Designing a minibinder against a TFIIS N-terminal domain

The binder covers a largely helical surface of a TFIIS N-terminal domain-containing protein, where exposed leucines and glycines lie among polar and charged side chains. The structures and outcomes here are computed rather than measured, with effects on binding read from how the interfaces of predicted complexes score.

Target: MEDEVIPIAKKMDKMVQKKNAAGALDLLKELKNIPMTLELLQSTRIGTSVNAIRKQSTDEEVTSLAKSLIKSWNKLLGGPSTDKD

Starting binder, 93 residues: SLEEFDEAIRLARKFGLHNLARRIEEMKEVAEVADEDDDFSDFLITFARAILNILSGGGSDAALKRLERKVQVAFDMYGDEFEEAKKKKKKKQ

Structure prediction before any mutation:
């Protein structure tokens, strides 16, 4: 799983620099299919990359999907189901 | 609510978890200046409640280590938002 997420994070960081909303959307769709865990968020820092996309993008489709992913990951941080490893 | 932040801060300090207490204080500062409709504000309140529950239960070593990882991820993910909220807080005061 980590070997799938790290390349996506690197590509997203490049999209943030280039403001490539179309490229970011495809990467966000790939992320949606990956079951996220606290450990993956910590080791890959994908949450930071996606939040940067959400804040910098002017494309409503990109910001909506990024926001949706971030909301699902907030549950990993604040939800009771993540109180253990 | 903001009361949950205060109790979590009190317990963290009581347990000698001063880095955690400082992080909860930073979360409270954001919640004080955030819009009510902000998903980030909702997250912070929910997260403070989760922290309070862990601390109120006596906080096993495993639970505290996982909590520290959650706190680190939250501050990494929302770093800019914490910085922006500090600016709003200073202007308001």
């Amino acid at each position: 799983m980590e070997d799938e997420v790290i390349p996506i994070a690197k590509k997203m960081d490049k999209m943030v620099q280039k403001k490539n909303a179309a490229g970011a959307l495809d990467l966000l769709k790939e992320l949606k299919n990956i079951p996220m865990t606290l450990e993956l968020l910590q080791s890959t820092r994908i949450g930071t990359s996606v939040n940067a996309i959400r804040k910098q993008s002017t494309d409503e489709e990109v910001t909506s999907l990024a926001k949706s992913l971030i909301k699902s990951w907030n549950k990993l941080l604040g939800g009771p189901s993540t109180d253990k490893d | 609510s903001l009361e949950e932040f205060d109790e979590a801060i009190r317990l963290a300090r009581k347990f000698g978890l001063h880095n955690l207490a400082r992080r909860i204080e930073e979360m409270k500062e954001v919640a004080e200046v955030a819009d009510e409709d902000d998903d980030f504000s909702d997250f912070l309140i929910t997260f403070a409640r989760a922290i309070l529950n862990i601390l109120s239960g006596g906080g096993s070593d495993a639970a505290l280590k996982r909590l520290e990882r959650k706190v680190q991820v939250a501050f990494d993910m929302y770093g800019d938002e914490f910085e922006e909220a500090k600016k709003k807080k200073k202007k308001k005061q």

The binder meets this surface with its third and fourth helices. Each trial alters the incumbent, the best design so far. Binder residues are spelled out (valine 73), while three-letter names (Leu77) always denote the target.

In trial 1, what follows from changing phenylalanine 43 to glutamine, valine 73 to leucine, aspartate 76 to tryptophan and aspartate 80 to glutamine? The phenylalanine and valine both touch Leu77, while the aspartates meet Arg45 and Lys55, respectively.

Result: The design is far inferior by the score. No reliable binding arrangement is predicted, so the damage cannot be traced to particular contacts.

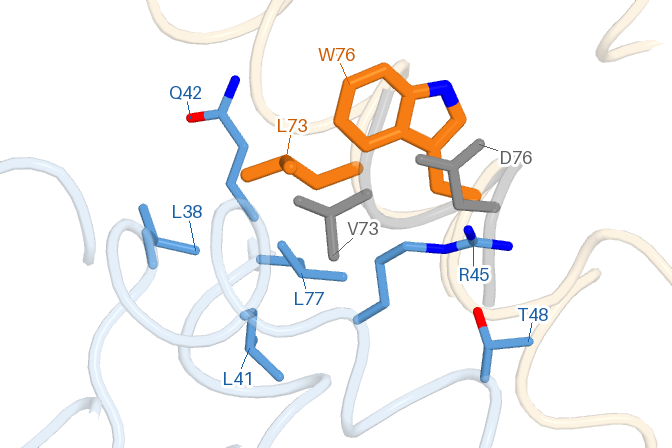
Valine 73 to leucine and aspartate 76 to tryptophan near Leu41, Arg45 and Leu77, with old side chains gray, new ones orange and target residues blue. Each close-up shows one of several predicted models, with close polar atoms joined by dashes; some don't hold up in repeat predictions, and the text doesn't count them.

Trial 2 takes aspartate 76 to isoleucine and methionine 77 to phenylalanine. The aspartate rests against Arg45 and the methionine against Gly47. How does a more hydrophobic pair fare?

Result: The modelled interface deteriorates. The ring reaches Gly47, Ile70, Trp73 and Leu77, but the Arg45 contact and a backbone hydrogen bond to Asn51 disappear, perhaps outweighing the added packing.

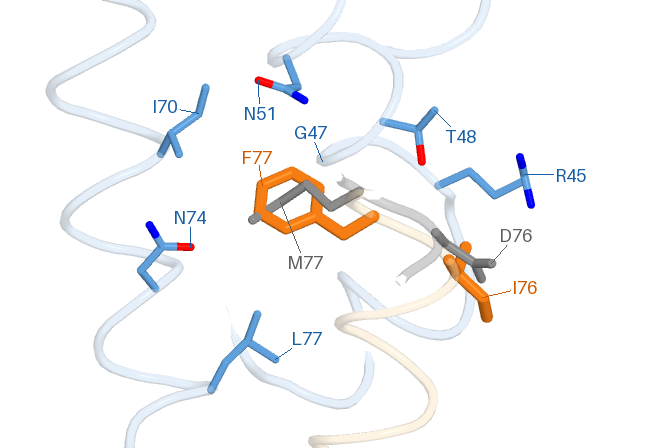
Methionine 77 to phenylalanine and aspartate 76 to isoleucine near Arg45, Gly47 and Ile70.

Two rings on the third helix lie against Leu77. What happens in trial 3, with phenylalanine 43 to proline and phenylalanine 47 to leucine?

Result: This variant is inferior by the score. Both replacements still touch Leu77, but salt bridges to Glu39 and Lys55 vanish elsewhere. Proline may disturb the helix.

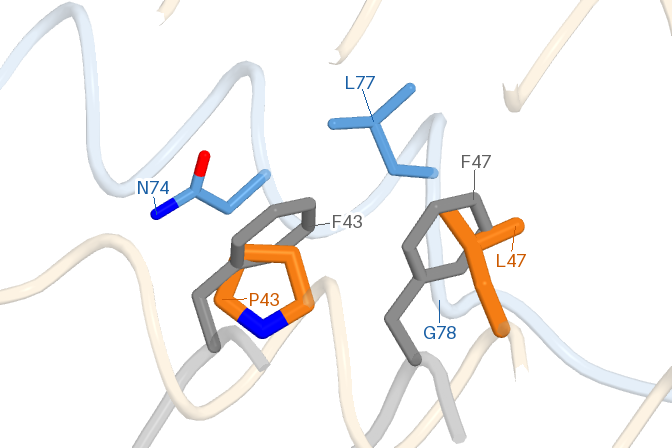
Phenylalanine 43 to proline and phenylalanine 47 to leucine near Asn74 and Leu77.

Trial 4 combines phenylalanine 43 to tyrosine, alanine 74 to isoleucine, aspartate 80 to serine and glutamate 81 to alanine. The first two touch Leu77, the alanine only faintly; both acids pair with Lys55, and the glutamate also with Arg54. What is the net effect?

Result: The modelled interface deteriorates. Tyrosine and isoleucine add no contacts, and serine hydrogen-bonds to Lys55. Losing the salt bridges, along with the glutamate's hydrogen bond to Asn51, is the likely cost.

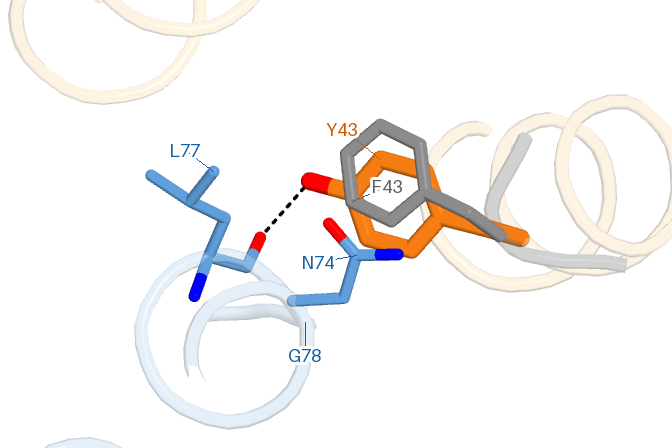
Phenylalanine 43 to tyrosine near Asn74, Leu77 and Gly78.

What about trial 5, with alanine 50 to histidine, aspartate 76 to glutamate and tyrosine 78 to histidine? The alanine grazes Gly78, the aspartate rests against Arg45, and the tyrosine touches Asn51 and hydrogen-bonds to Asn74.

Result: The design is superior by the score and becomes the incumbent. Histidine 50 covers Gly78 and Gly79, glutamate 76 forms a salt bridge with Arg45, and histidine 78 keeps the Asn74 bond. Longer reach at 50 and 76 plausibly helps, though the credit cannot be divided.

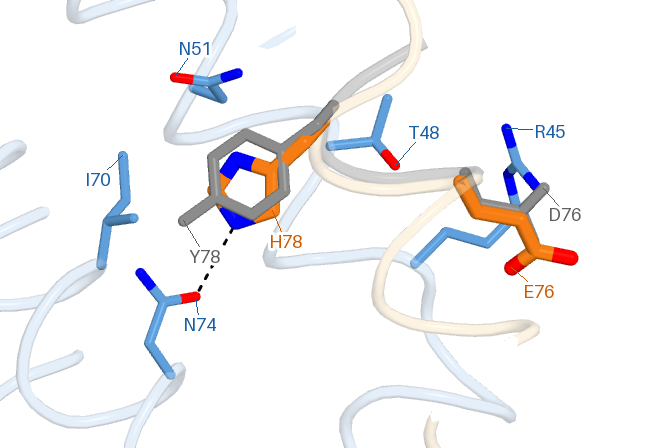
Tyrosine 78 to histidine and aspartate 76 to glutamate near Arg45, Asn51 and Asn74.

Trial 6 changes glutamate 76 to isoleucine and aspartate 80 to phenylalanine. How does nonpolar packing compare with their salt bridges to Arg45 and Lys55?

Result: The modelled interface deteriorates. Isoleucine lies against Arg45 and phenylalanine against Ala52 and Lys55, but neither offers a compensating charge, which probably matters here.

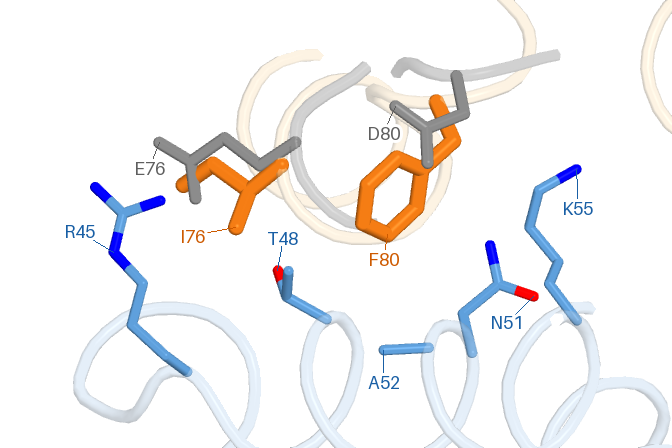
Glutamate 76 to isoleucine and aspartate 80 to phenylalanine near Arg45, Ala52 and Lys55.

In trial 7, what comes of phenylalanine 43 to glutamine, arginine 66 to leucine and lysine 70 to histidine? The ring touches Asn74 and Leu77; both basic residues touch Leu38, and they pair with Asp85 and Asp83, respectively.

Result: By the score, the variant is far inferior. Glutamine hydrogen-bonds to Asn74 but leaves Leu77, and both salt bridges go. Hydrophobic cover and charge pairing seem to suffer together.

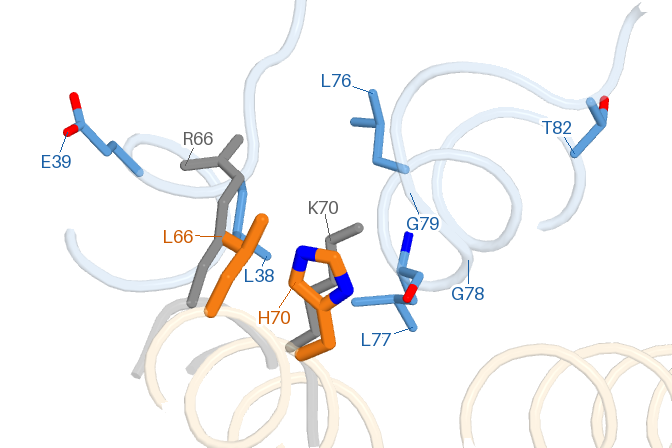
Lysine 70 to histidine and arginine 66 to leucine near Leu38, Leu77 and Gly79.

Trial 8 brings arginine 66 to glutamate, arginine 69 to methionine, glutamine 72 to arginine and aspartate 80 to glutamate. The arginines pair with Asp85 and Glu39, the glutamine brushes Gln42, and the aspartate pairs with Lys55. What does rearranging these charges do?

Result: The score is about level, and the incumbent stays. Those salt bridges are lost, while methionine settles against Leu38 and Gln42. Either its packing compensates or these bridges contribute little.

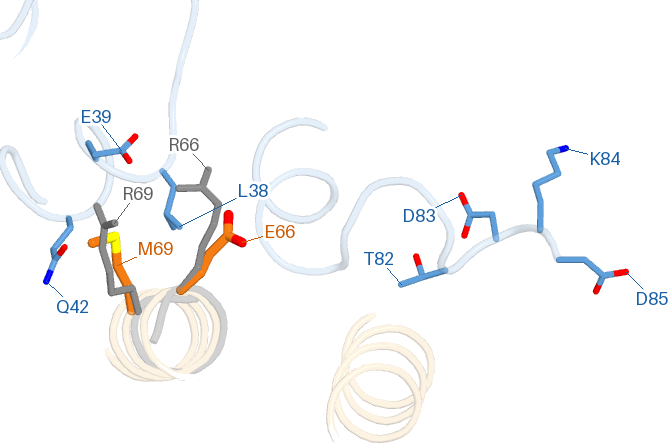
Arginine 66 to glutamate and arginine 69 to methionine near Leu38, Glu39 and Gln42.

How does trial 9 fare, with glutamate 25 to histidine, phenylalanine 47 to leucine, aspartate 80 to glycine and glutamate 81 to aspartate? Position 25 is off the interface, the ring touches Leu77 and Gly78, and the other two acids engage Lys55.

Result: The modelled interface improves, and all four substitutions carry forward. Aspartate 81 retains the links to Asn51, Arg54 and Lys55, and threonine 46 gains Gly78, but positions 47 and 80 nearly lose contact. The contacts do not readily explain the gain.

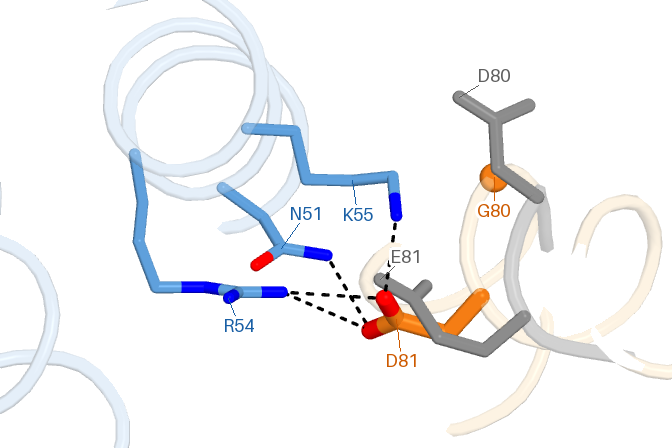
Glutamate 81 to aspartate and aspartate 80 to glycine near Asn51, Arg54 and Lys55.

Trial 10 tests leucine 47 to isoleucine, arginine 66 to phenylalanine, glutamate 76 to aspartate and glycine 80 to proline. The leucine and glycine make only glancing contacts, while the arginine now pairs with Glu39 and the glutamate with Arg45. Where does this lead?

Result: The modelled interface deteriorates sharply. Aspartate still pairs with Arg45, but salt bridges to Glu39 and Lys67 disappear. Proline, which touches Asn51 and Lys55, may strain the fourth helix.

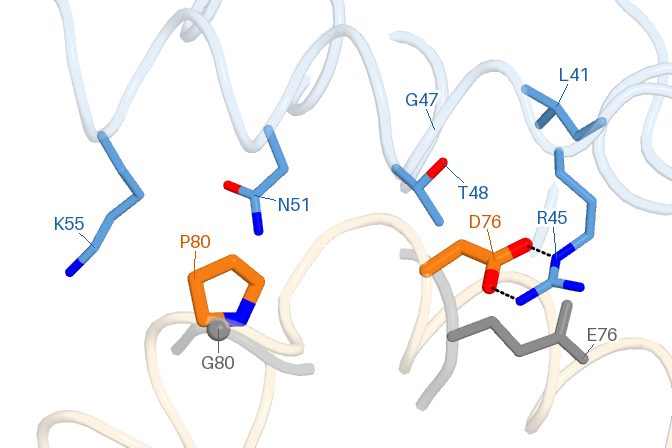
Glutamate 76 to aspartate and glycine 80 to proline near Arg45, Asn51 and Lys55.

Trial 11 changes leucine 52 to alanine and lysine 65 to alanine. Neither has a stable contact with the target, so does anything change?

Result: The design is superior by the score and takes over as incumbent. The alanines make no steady contacts either, so any benefit is presumably indirect, perhaps through the binder's own fold.

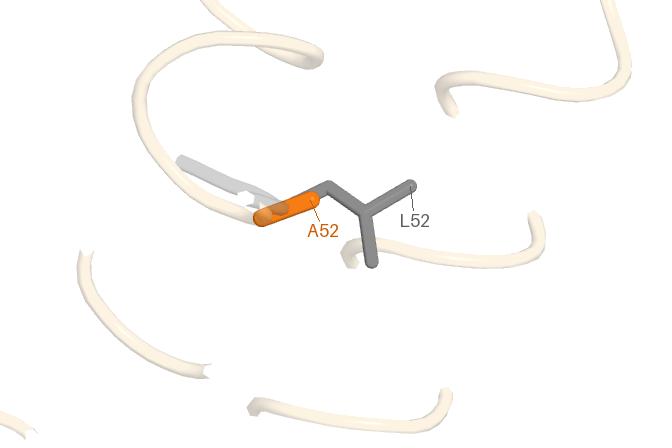
Leucine 52 to alanine, with no target residue near enough to draw.

And what of trial 12, with lysine 14 to arginine, glycine 57 to alanine and lysine 91 to alanine, none in steady contact with the target?

Result: The modelled interface is essentially unchanged, and the incumbent remains. The new side chains also stay clear of the target.

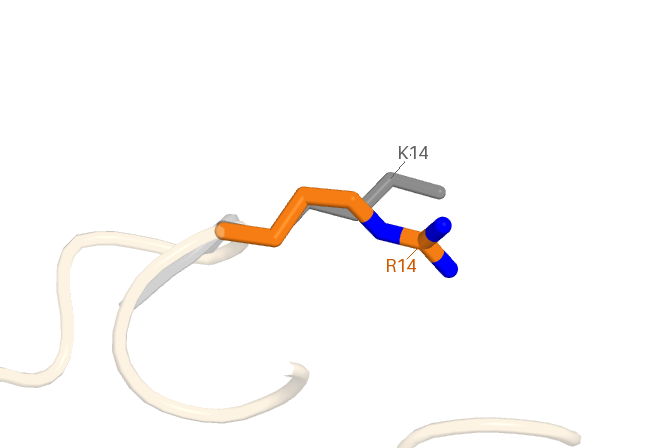
Lysine 14 to arginine, with no target residue within drawing range.

In trial 13, only the threonine touches the target, at Gly78. What follows from threonine 46 to alanine, isoleucine 54 to threonine and lysine 86 to arginine?

Result: The variant roughly ties with the incumbent, which is kept. The Gly78 contact fades and aspartate 39 loses its bridge to Lys71, suggesting neither is essential.

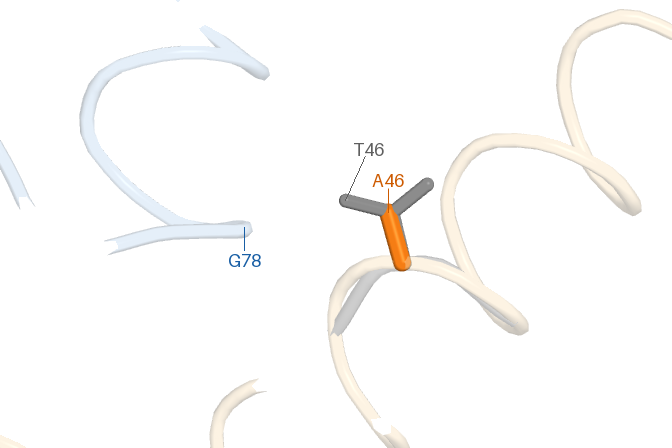
Threonine 46 to alanine beside Gly78.

Trial 14 takes aspartate 39 to glutamine, arginine 66 to serine and aspartate 81 to serine. These pair, in order, with Lys67 and Lys71, with Glu39, and with Arg54 and Lys55. How do neutral polar replacements compare?

Result: They are far inferior by the score. All those salt bridges vanish, although serine 81 hydrogen-bonds to Lys55. Removing charge pairing at three sites together is probably too costly.

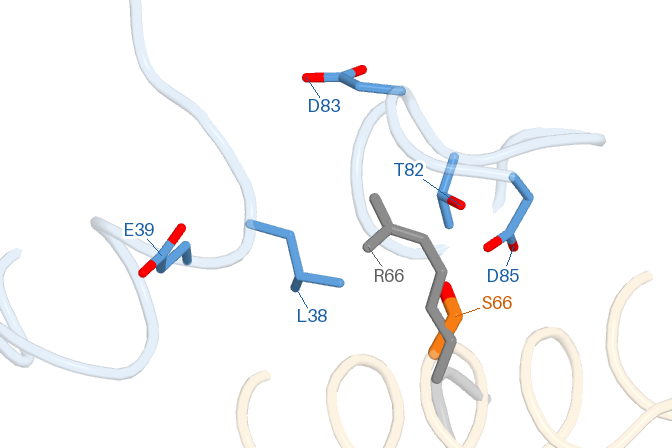
Arginine 66 to serine near Leu38, Glu39 and Asp83.

What happens in trial 15, with histidine 50 to valine, alanine 63 to glutamate and histidine 78 to tyrosine? Histidine 50 covers Gly78 and Gly79, the alanine makes no steady contact, and histidine 78 bonds to Asn74.

Result: The modelled interface deteriorates greatly. Tyrosine keeps the Asn74 bond and adds Ile70, but valine no longer reaches Gly79. Thinner cover of the glycines may contribute.

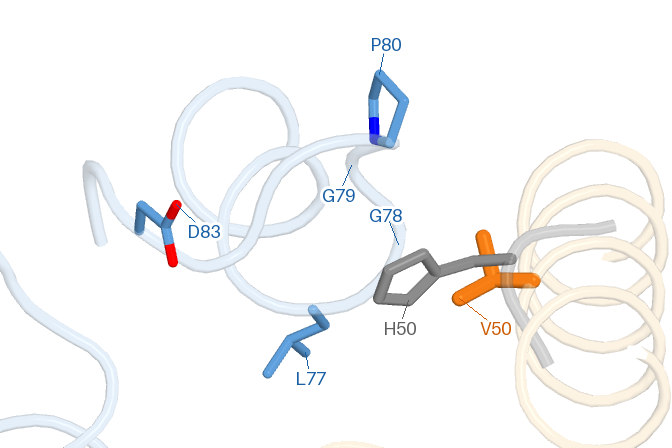
Histidine 50 to valine near Gly78, Gly79 and Pro80.

Trial 16 pairs phenylalanine 43 to histidine with glutamate 76 to arginine. The ring lies on Asn74 and Leu77, and the acid pairs with Arg45. How does this exchange turn out?

Result: It is inferior by the score. Histidine keeps the ring's contacts, and arginine hydrogen-bonds to the backbone of Leu41, Gln42 and Thr44. These bonds apparently fail to offset losing the Arg45 bridge and contacts with Gly79.

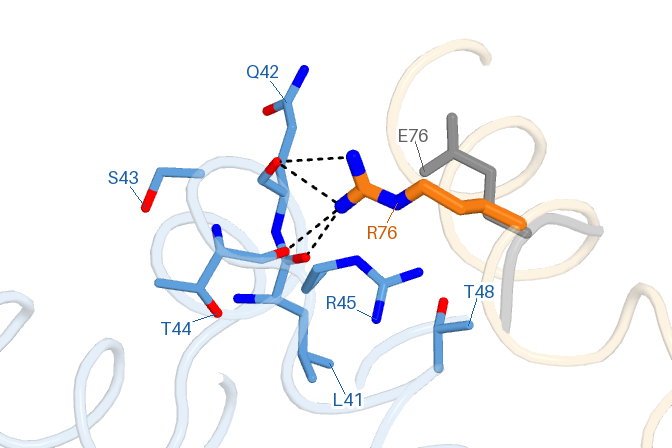
Glutamate 76 to arginine near Leu41, Gln42, Thr44 and Arg45.

In trial 17, what do phenylalanine 43 to serine and leucine 47 to arginine do? The ring covers Asn74 and Leu77, which the leucine just brushes along with Gly78.

Result: The design falls far below the incumbent by the score. Arginine hydrogen-bonds to Asn74 and the Leu77 backbone and lies against Leu77, while serine touches only Pro80. This more polar arrangement seems a poor replacement for the ring.

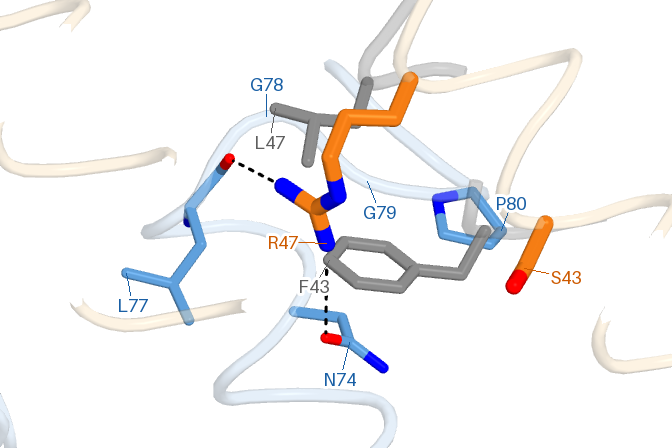
Leucine 47 to arginine and phenylalanine 43 to serine near Asn74, Leu77 and Pro80.

Trial 18 joins histidine 50 to valine, arginine 66 to tyrosine, glycine 80 to aspartate and phenylalanine 82 to leucine. The histidine covers Gly78 and Gly79, the arginine meets Leu38 and Glu39, the glycine grazes Lys55, and the phenylalanine has no steady contact. What is the outcome?

Result: The modelled interface deteriorates severely. Tyrosine keeps Leu38 but loses Glu39, and aspartate touches Lys55 without a salt bridge. Both valine 50 and lysine 70 lose Gly79, again suggesting that this loop matters.

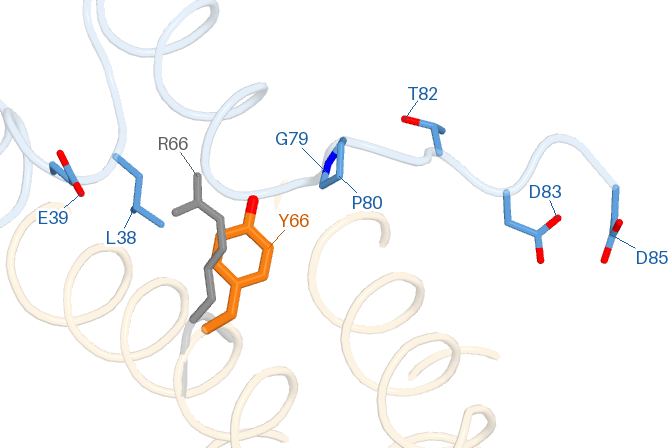
Arginine 66 to tyrosine near Leu38, Glu39 and Asp83.

The best design comes from trial 11 and carries the substitutions of trials 5, 9 and 11. It is far superior to the start by the score, with a confidently predicted interface.

Final binder: SLEEFDEAIRLARKFGLHNLARRIHEMKEVAEVADEDDDFSDFLITLARHIANILSGGGSDAALARLERKVQVAFEMHGGDFEEAKKKKKKKQ

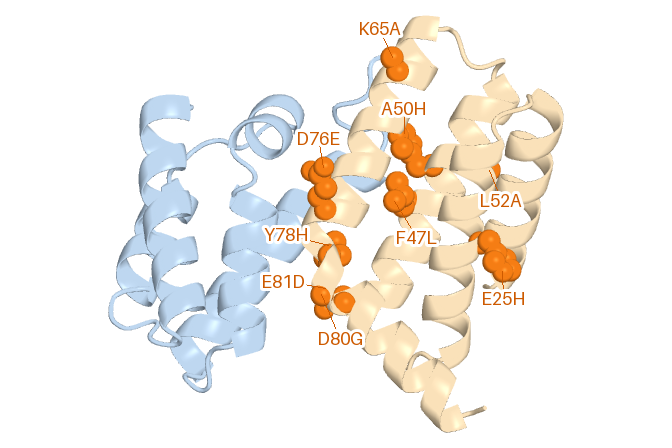
The final complex, with the target pale blue, the binder pale orange and side chains that differ from the start as orange spheres.

What does this target want from a binder? The predictions favor a nonpolar core, with phenylalanine 43 on Leu77, valine 73 among Leu38, Leu41 and Leu77, and methionine 77 on Gly47. Beside it, they favor histidine 50 over Gly78 and Gly79, lysine 70 reaching Gly79 and Asp83, and a hydrogen-bonding residue such as histidine 78 at Asn74. The target's basic residues are best met by acids: glutamate 76 for Arg45, aspartate 81 and glutamate 84 for the Arg54 and Lys55 patch, and aspartate 39 for Lys67 and Lys71. Position 80 needs no charge, and arginine 66 can be replaced in at least one combination.

The predictions disfavor replacing phenylalanine 43, putting valine at 50, removing the acid at 76 or 81, and placing proline in the contact helices. Since every trial changes several residues, these preferences remain inferences from combinations.